Student: The target is a bacterial YEATS domain-containing protein: MDIQIKQNVIRSSDGRIKYKRFSPNGRDHYHLGVWIDGEERDLDQISFVEYRLHSTFTNPLRRSANRRNNFSITFWTWGMFQIEVTLHLHNGQTQRLSHNLAYQLPADEGNNYVDVSQKEEC
The starting binder is a nanobody: EVQLVESGGGLVQAGESLRLSCAASGSISNIEYWGWYRQPPGKQREGVAAIDFPGYTDYAESVKGRFAISKANAKNTVYLQMNSLRPEDTAVYYCKVIRNNKSYWGQGTQVTVSS

This is the structural model for those sequences.
Amino acid sequence: MDIQIKQNVIRSSDGRIKYKRFSPNGRDHYHLGVWIDGEERDLDQISFVEYRLHSTFTNPLRRSANRRNNFSITFWTWGMFQIEVTLHLHNGQTQRLSHNLAYQLPADEGNNYVDVSQKEEC
Amino acid sequence: EVQLVESGGGLVQAGESLRLSCAASGSISNIEYWGWYRQPPGKQREGVAAIDFPGYTDYAESVKGRFAISKANAKNTVYLQMNSLRPEDTAVYYCKVIRNNKSYWGQGTQVTVSS
């Protein structure tokens, strides 16, 4: 089975990178997506995926059983960290992977980013 | 580099549907963003729909509930299903991808919706 962990900094429909602050003096947070990728026959063997985020998250253990979105999760973060990924197969077996969440952000010249701090909550 | 080819445009009557396709080729690893944009006659290009990864989509308010973006896994092709078309949806529709913080655009496909 050949499974890769993928990530992306999520953009708005106009292509700008979303950011927000959860408090007035807090850090800018960016919207991250993490998912698995591979051949369909390999993805079809997976029942659900667990992602362990950094211990500073309120709920650091995230799970997805949604094959249609490649078992993706999203979260807001200001940092970069290791994510432990556990694949749970339909046959009861597990596989553990590690992913280094790291991303590059373009320069902020006023047109690459959109502030969504006052937008809808999850 | 990334090459994008749109297809599926045409002339339809209001209330009908169209499905646009955008196929990517070339250096296509690590595409960060797939988006559909449109340029109505005499107006600036505007964002319509986006998909960042499987199942994560965003839409302009004017098309929510009518348009659906999707991506075929392993085909490097993104689709725009346009339902309940209106004359104001008339525009040249463009595909855009972002790879390594660089934008790549297709040539566009004309969609014309008659009343």
Where do they meet?

Tutor: Numbering each chain sequentially, the binder's CDR2 covers target strand residues including Trp35, plus nearby Ile10 and Asn69. All three CDRs meet the target's Arg11 to Gly15 loop. Every structure and outcome here is computed, without experimental confirmation.

Student: Binder Tyr33 touches target Arg11, Ser13 and Gly15; binder Tyr56 touches Ile10, Lys18, His31 and Thr74. If we change tyrosine 33 to tryptophan and tyrosine 56 to phenylalanine, do we lose affinity?

Tutor: Yes, predicted affinity falls. Trp33 hydrogen-bonds to target Ser12's backbone, but Phe56 cannot bond to Lys18 or His31, and binder Asp52 loses its contacts. Those losses may explain it.

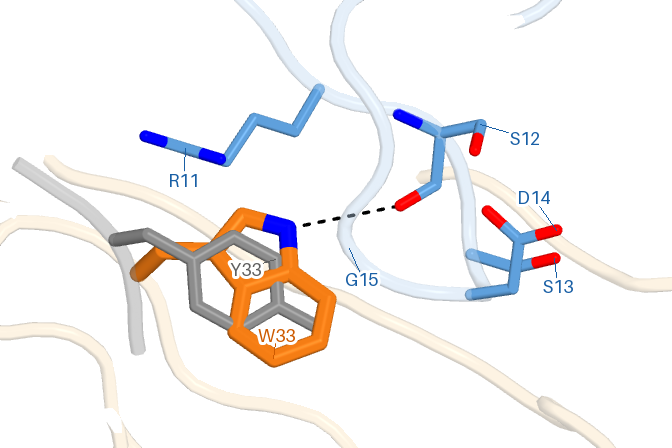
Tyrosine 33 to tryptophan beside Arg11 through Gly15, with the old side chain gray, the new orange and target residues blue. Here and below, any dashes link polar atoms that lie close in one sampled model; a bond that most other predictions lack is treated as absent in the text.

Student: Binder Phe53 lies against target Ile10, Gly33, Trp35 and Ser72. Is phenylalanine 53 to glycine tolerated alongside tyrosine 56 to phenylalanine?

Tutor: No, much predicted affinity is lost. No reliable pose emerges, so contacts cannot explain why.

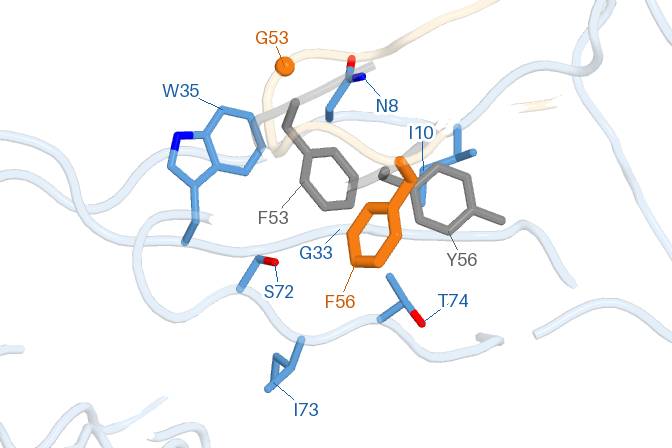
Tyrosine 56 to phenylalanine and phenylalanine 53 to glycine, near target Ile10 and Trp35.

Student: Binder Pro54 rests on target Trp35, Asn69 and Asn70. Does proline 54 to alanine reduce binding?

Tutor: Yes, predicted binding drops sharply, leaving the placement uncertain. Proline's ring probably holds CDR2 in a shape that suits this surface.

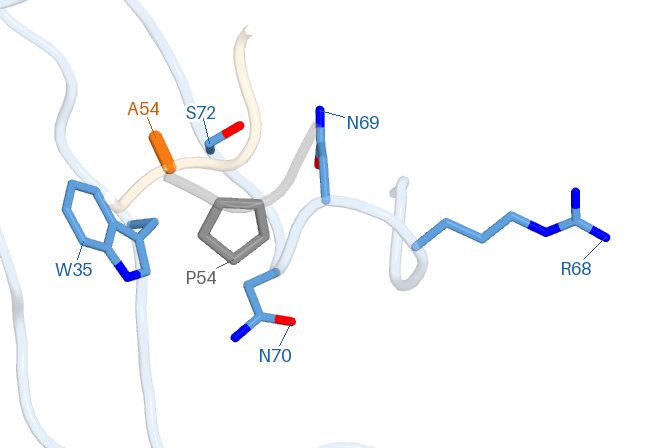
Proline 54 to alanine, overlaid on the earlier pose near target Trp35 and Asn69.

Student: Binder Ile98 touches target Arg11. Can you tell me whether isoleucine 98 to glutamine, with proline 54 to threonine, improves or worsens binding?

Tutor: It greatly worsens modelled binding, with no dependable pose. Losing proline could suffice, so glutamine's effect is unclear.

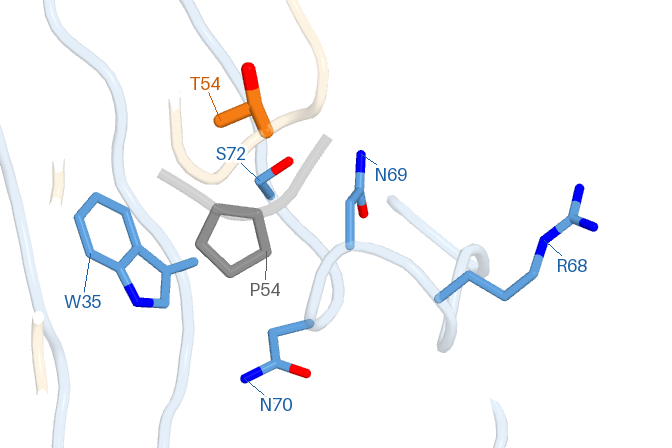
Proline 54 to threonine, near target Trp35 and Asn69.

Student: If we change tyrosine 33 to leucine, beside target Arg11 and Gly15, do we lose affinity?

Tutor: Yes, predicted affinity falls steeply, and no convincing complex forms. That loop may need a broad ring able to hydrogen-bond. The starting design remains the running best.

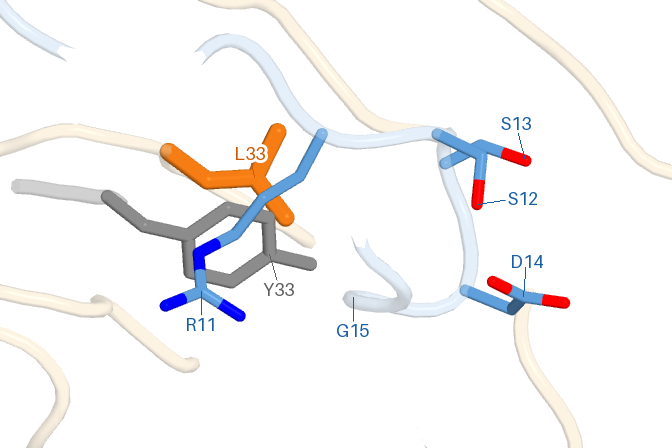
Tyrosine 33 to leucine, beside target Arg11 through Gly15.

Student: Binder Asn30 grazes target Lys6, and Gly55 grazes Asn69. Are asparagine 30 to glycine and glycine 55 to threonine tolerated, together with tyrosine 33 to tryptophan and phenylalanine 53 to glycine?

Tutor: Yes, predicted affinity even improves, and all four enter the running best. Trp33 bonds to target Ser12's backbone and Thr55 presses against Asn69, while the new glycines make little or no contact. The added packing may help, but no substitution can be credited alone.

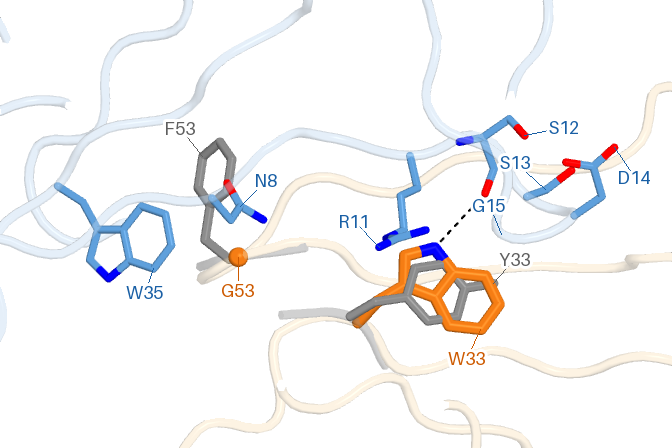
Tyrosine 33 to tryptophan and phenylalanine 53 to glycine, near target Arg11, Ser12 and Trp35.

Student: Binder Asp52 now contacts target Asn8, Ile10 and Arg11, and Tyr56 contacts Ile10, Lys18 and His31. Gly53 skims Asn8 and Trp35; Tyr59 skims Ser13. Does combining aspartate 52 to histidine, glycine 53 to tyrosine, tyrosine 56 to glutamate and tyrosine 59 to histidine reduce binding?

Tutor: Yes, it reduces predicted binding. His52 keeps the bond to target Arg11's backbone and Tyr53 reaches Trp35, but Glu56 and His59 make no lasting contact. Removing the ring from target Ile10 plausibly hurts.

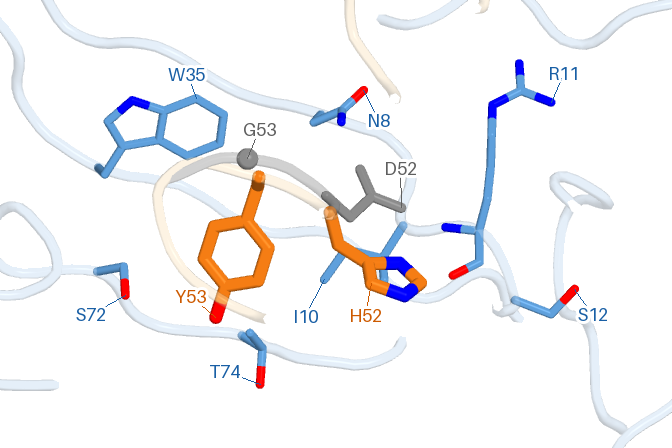
Aspartate 52 to histidine and glycine 53 to tyrosine, near target Ile10 and Trp35.

Student: Binder Pro54 still meets target Trp35 and Asn69. Would proline 54 to lysine, with glycine 53 to methionine, improve or worsen binding?

Tutor: Worsen it considerably, by prediction. Both new side chains touch target Trp35, but binder Asp52 loses its bond to Asn8, perhaps reflecting an altered loop shape.

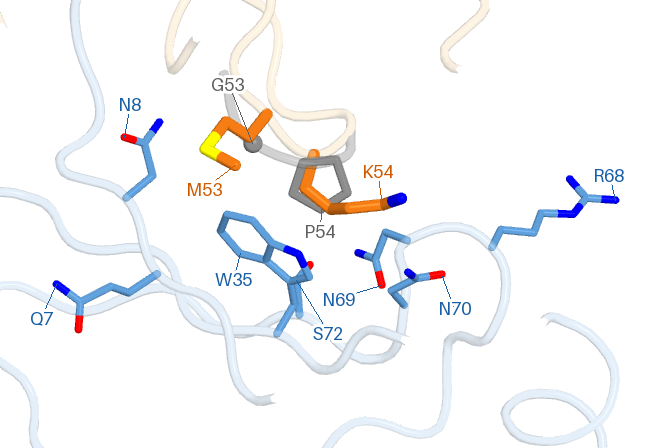
Proline 54 to lysine and glycine 53 to methionine, near target Trp35 and Asn70.

Student: Binder Asn101 hydrogen-bonds to target Arg11, and Thr55 touches Asn69. If we change asparagine 101 to glutamine, threonine 55 to phenylalanine, proline 54 to glutamate and tyrosine 56 to aspartate, do we lose affinity?

Tutor: Yes, expected affinity plunges, without a trustworthy pose. Removing both the proline and the ring at 56 is a likely cause.

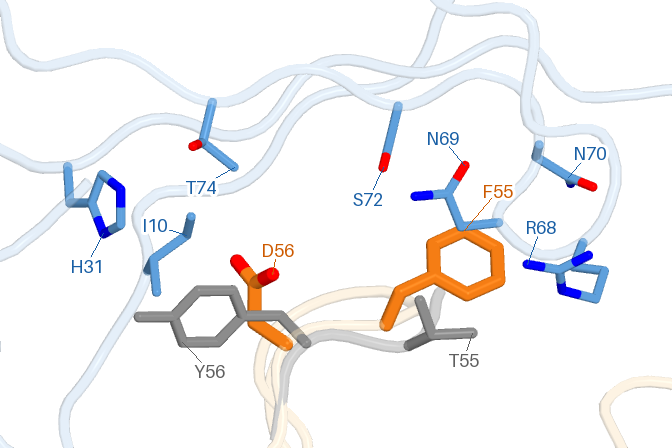
Tyrosine 56 to aspartate and threonine 55 to phenylalanine, near target Ile10 and Asn69.

Student: Binder Tyr56 bonds to target Lys18, as Asn101 does to Arg11. Are tyrosine 56 to phenylalanine and asparagine 101 to leucine tolerated?

Tutor: Yes, and predicted affinity improves, so both join the running best. Phe56 nestles among target Ile10, Gly33, Trp35, Ser72 and Thr74, largely the patch Phe53 once covered, and Leu101 meets Pro106. Nonpolar packing seems to outweigh the lost hydrogen bonds. Phe56 also appears in two earlier losing rounds, so its surroundings probably matter.

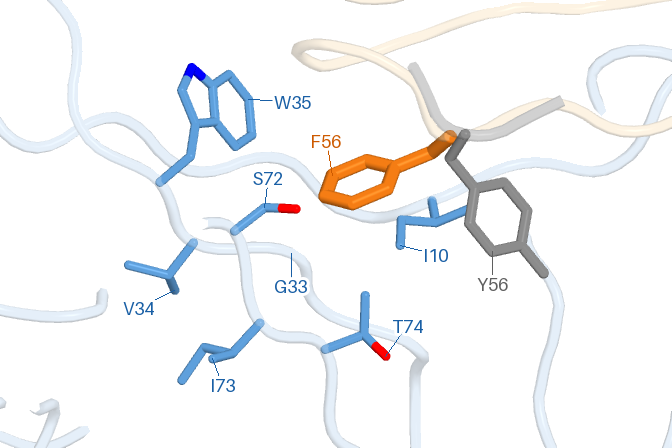
Tyrosine 56 to phenylalanine, among target Ile10, Trp35 and Thr74.

Student: Binder Phe56 fills that patch, while Tyr59 brushes target Ser13. Does phenylalanine 56 to aspartate, with tyrosine 59 to tryptophan, reduce binding?

Tutor: Yes, modelled binding falls severely, and the pose is unresolved. A carboxylate probably suits that largely nonpolar patch poorly.

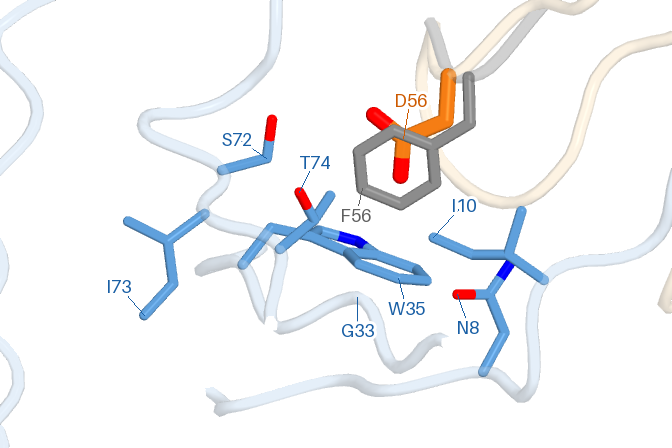
Phenylalanine 56 to aspartate, near target Ile10 and Trp35.

Student: Binder Asp52 bonds to target Arg11's backbone. Can you tell me whether aspartate 52 to glycine improves or worsens binding?

Tutor: It improves predicted binding, giving a new running best. Gly52 hardly reaches target Asn8, but Phe56 now packs against that residue. Removing the side chain may let the ring settle, or avoid the cost of burying a charge.

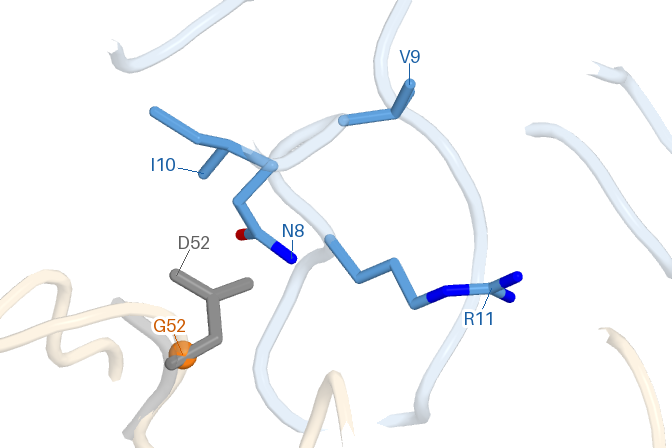
Aspartate 52 to glycine, beside target Asn8 through Arg11.

Student: Binder Leu101 touches target Pro106 and Gly52 grazes Asn8; Gly30 and Lys102 lack steady partners. If we change glycine 30 to asparagine, glycine 52 to histidine, leucine 101 to asparagine and lysine 102 to arginine, do we lose affinity?

Tutor: Yes, predicted affinity falls heavily. His52 and Asn101 bond to target Arg11, while Asn30 and Arg102 stay unengaged. Losing Leu101's packing on Pro106 and Phe56's on Asn8 may outweigh those bonds.

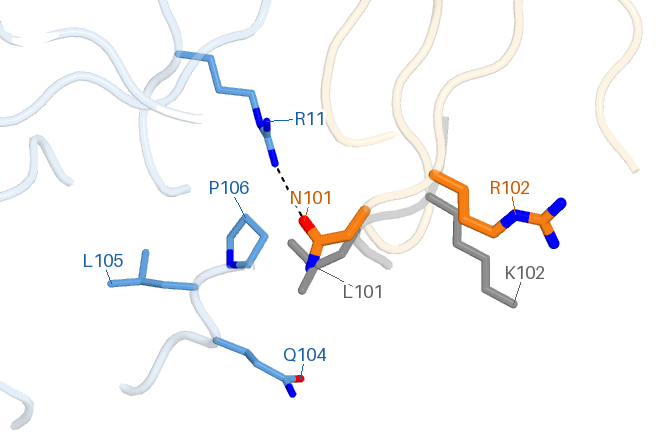
Leucine 101 to asparagine and lysine 102 to arginine, near target Arg11 and Pro106.

Student: Binder Thr55 leans on target Asn69. Is threonine 55 to phenylalanine tolerated?

Tutor: Yes, with predicted affinity about unchanged, though the running best keeps threonine. Phe55 touches target Trp35, Asn69 and Asn70, but Pro54 loses both asparagines, suggesting an even trade.

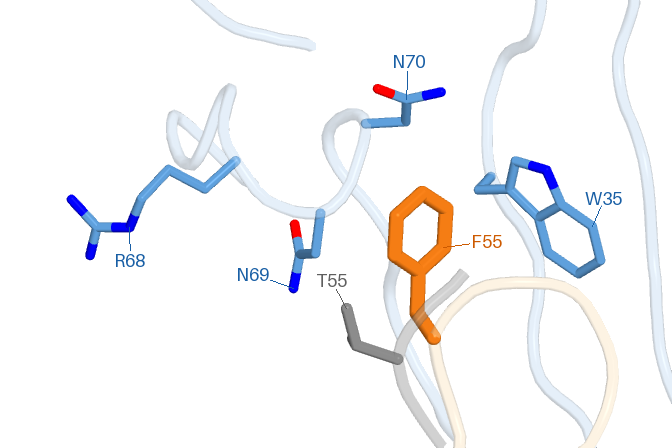
Threonine 55 to phenylalanine, near target Trp35, Asn69 and Asn70.

Student: Binder Gly53 skims target Trp35, and Leu101 covers Pro106. Does glycine 53 to arginine, with leucine 101 to tyrosine, reduce binding?

Tutor: Yes, the predicted loss is large. Arg53 lies on target Trp35, and Tyr101 bonds to Gln104's backbone instead of covering Pro106. Binder Pro54 and Phe56 also shed contacts, so either substitution could be responsible.

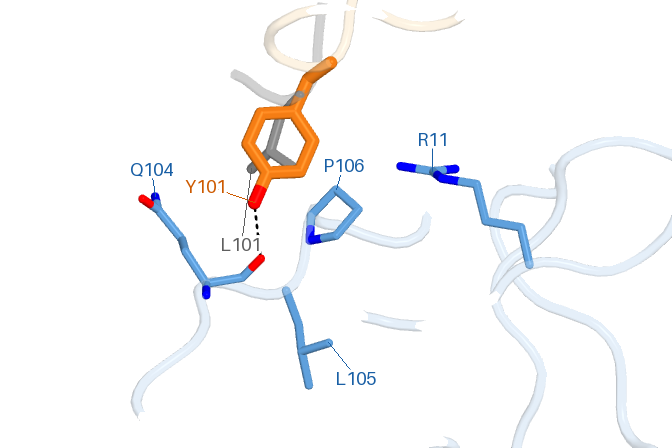
Leucine 101 to tyrosine, near target Gln104 and Pro106.

Student: Binder Pro54 and Phe56 both touch target Trp35. Would proline 54 to isoleucine and phenylalanine 56 to histidine improve or worsen binding?

Tutor: They worsen computed binding greatly. Ile54 keeps proline's partners, but His56 retains only target Ile10 and adds a bond to Lys18. Lost packing and lost loop rigidity may both contribute.

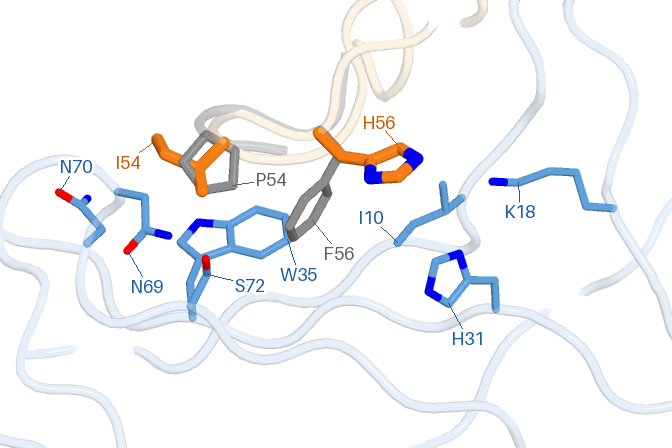
Phenylalanine 56 to histidine and proline 54 to isoleucine, near target Ile10, Lys18 and Trp35.

Student: Binder Ile98 sits against target Arg11. If we change isoleucine 98 to leucine, do we lose affinity?

Tutor: No, predicted affinity is roughly kept, and isoleucine stays. Leu98 makes the same contact, which perhaps suffices, although binder Glu32 loses its salt bridge to Arg11 and Trp33 its bond to Ser12.

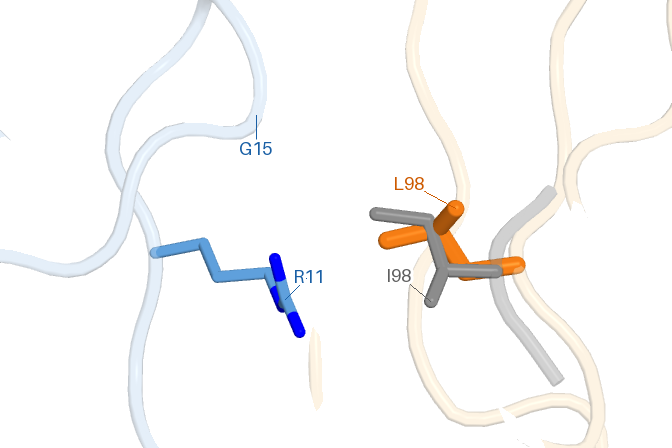
Isoleucine 98 to leucine, near target Arg11 and Gly15.

Student: Which design is best overall?

Tutor: The one carrying Gly30, Trp33, Gly52, Gly53, Thr55, Phe56 and Leu101, predicted to bind far better than the start, with a confidently modelled interface: EVQLVESGGGLVQAGESLRLSCAASGSISGIEWWGWYRQPPGKQREGVAAIGGPTFTDYAESVKGRFAISKANAKNTVYLQMNSLRPEDTAVYYCKVIRNLKSYWGQGTQVTVSS

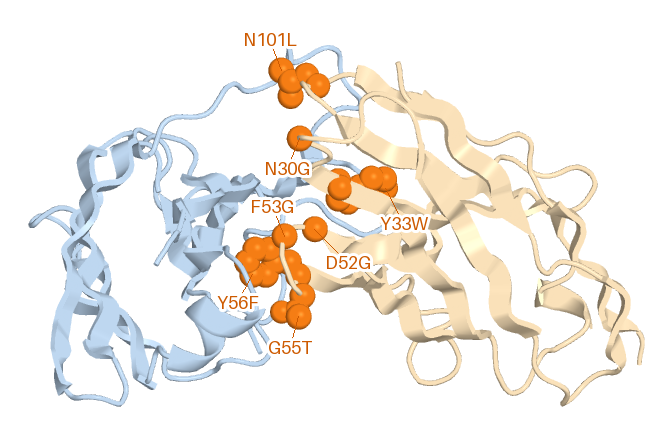
The whole complex, with the target pale blue, the binder pale orange and side chains differing from the start as orange spheres.

Student: What does this target want from a binder?

Tutor: The predictions favor proline at binder position 54 against target Trp35, and phenylalanine at 56 between target Ile10 and Trp35, with glycine at 52. Glycine at 53 and leucine at 101, which covers target Pro106, are favored too, though only seen in combinations.

Along the target's Arg11 to Gly15 loop, they favor a hydrogen-bonding aromatic at binder position 33. Binder Glu32, Tyr37 and Asp58 supply polar contacts there, but are never varied. Position 55 accepts a larger ring, and 98 a similar aliphatic side chain.

They argue against replacing Pro54, putting leucine at 33, placing acids or histidine at 56, or giving up nonpolar packing merely to gain a hydrogen bond.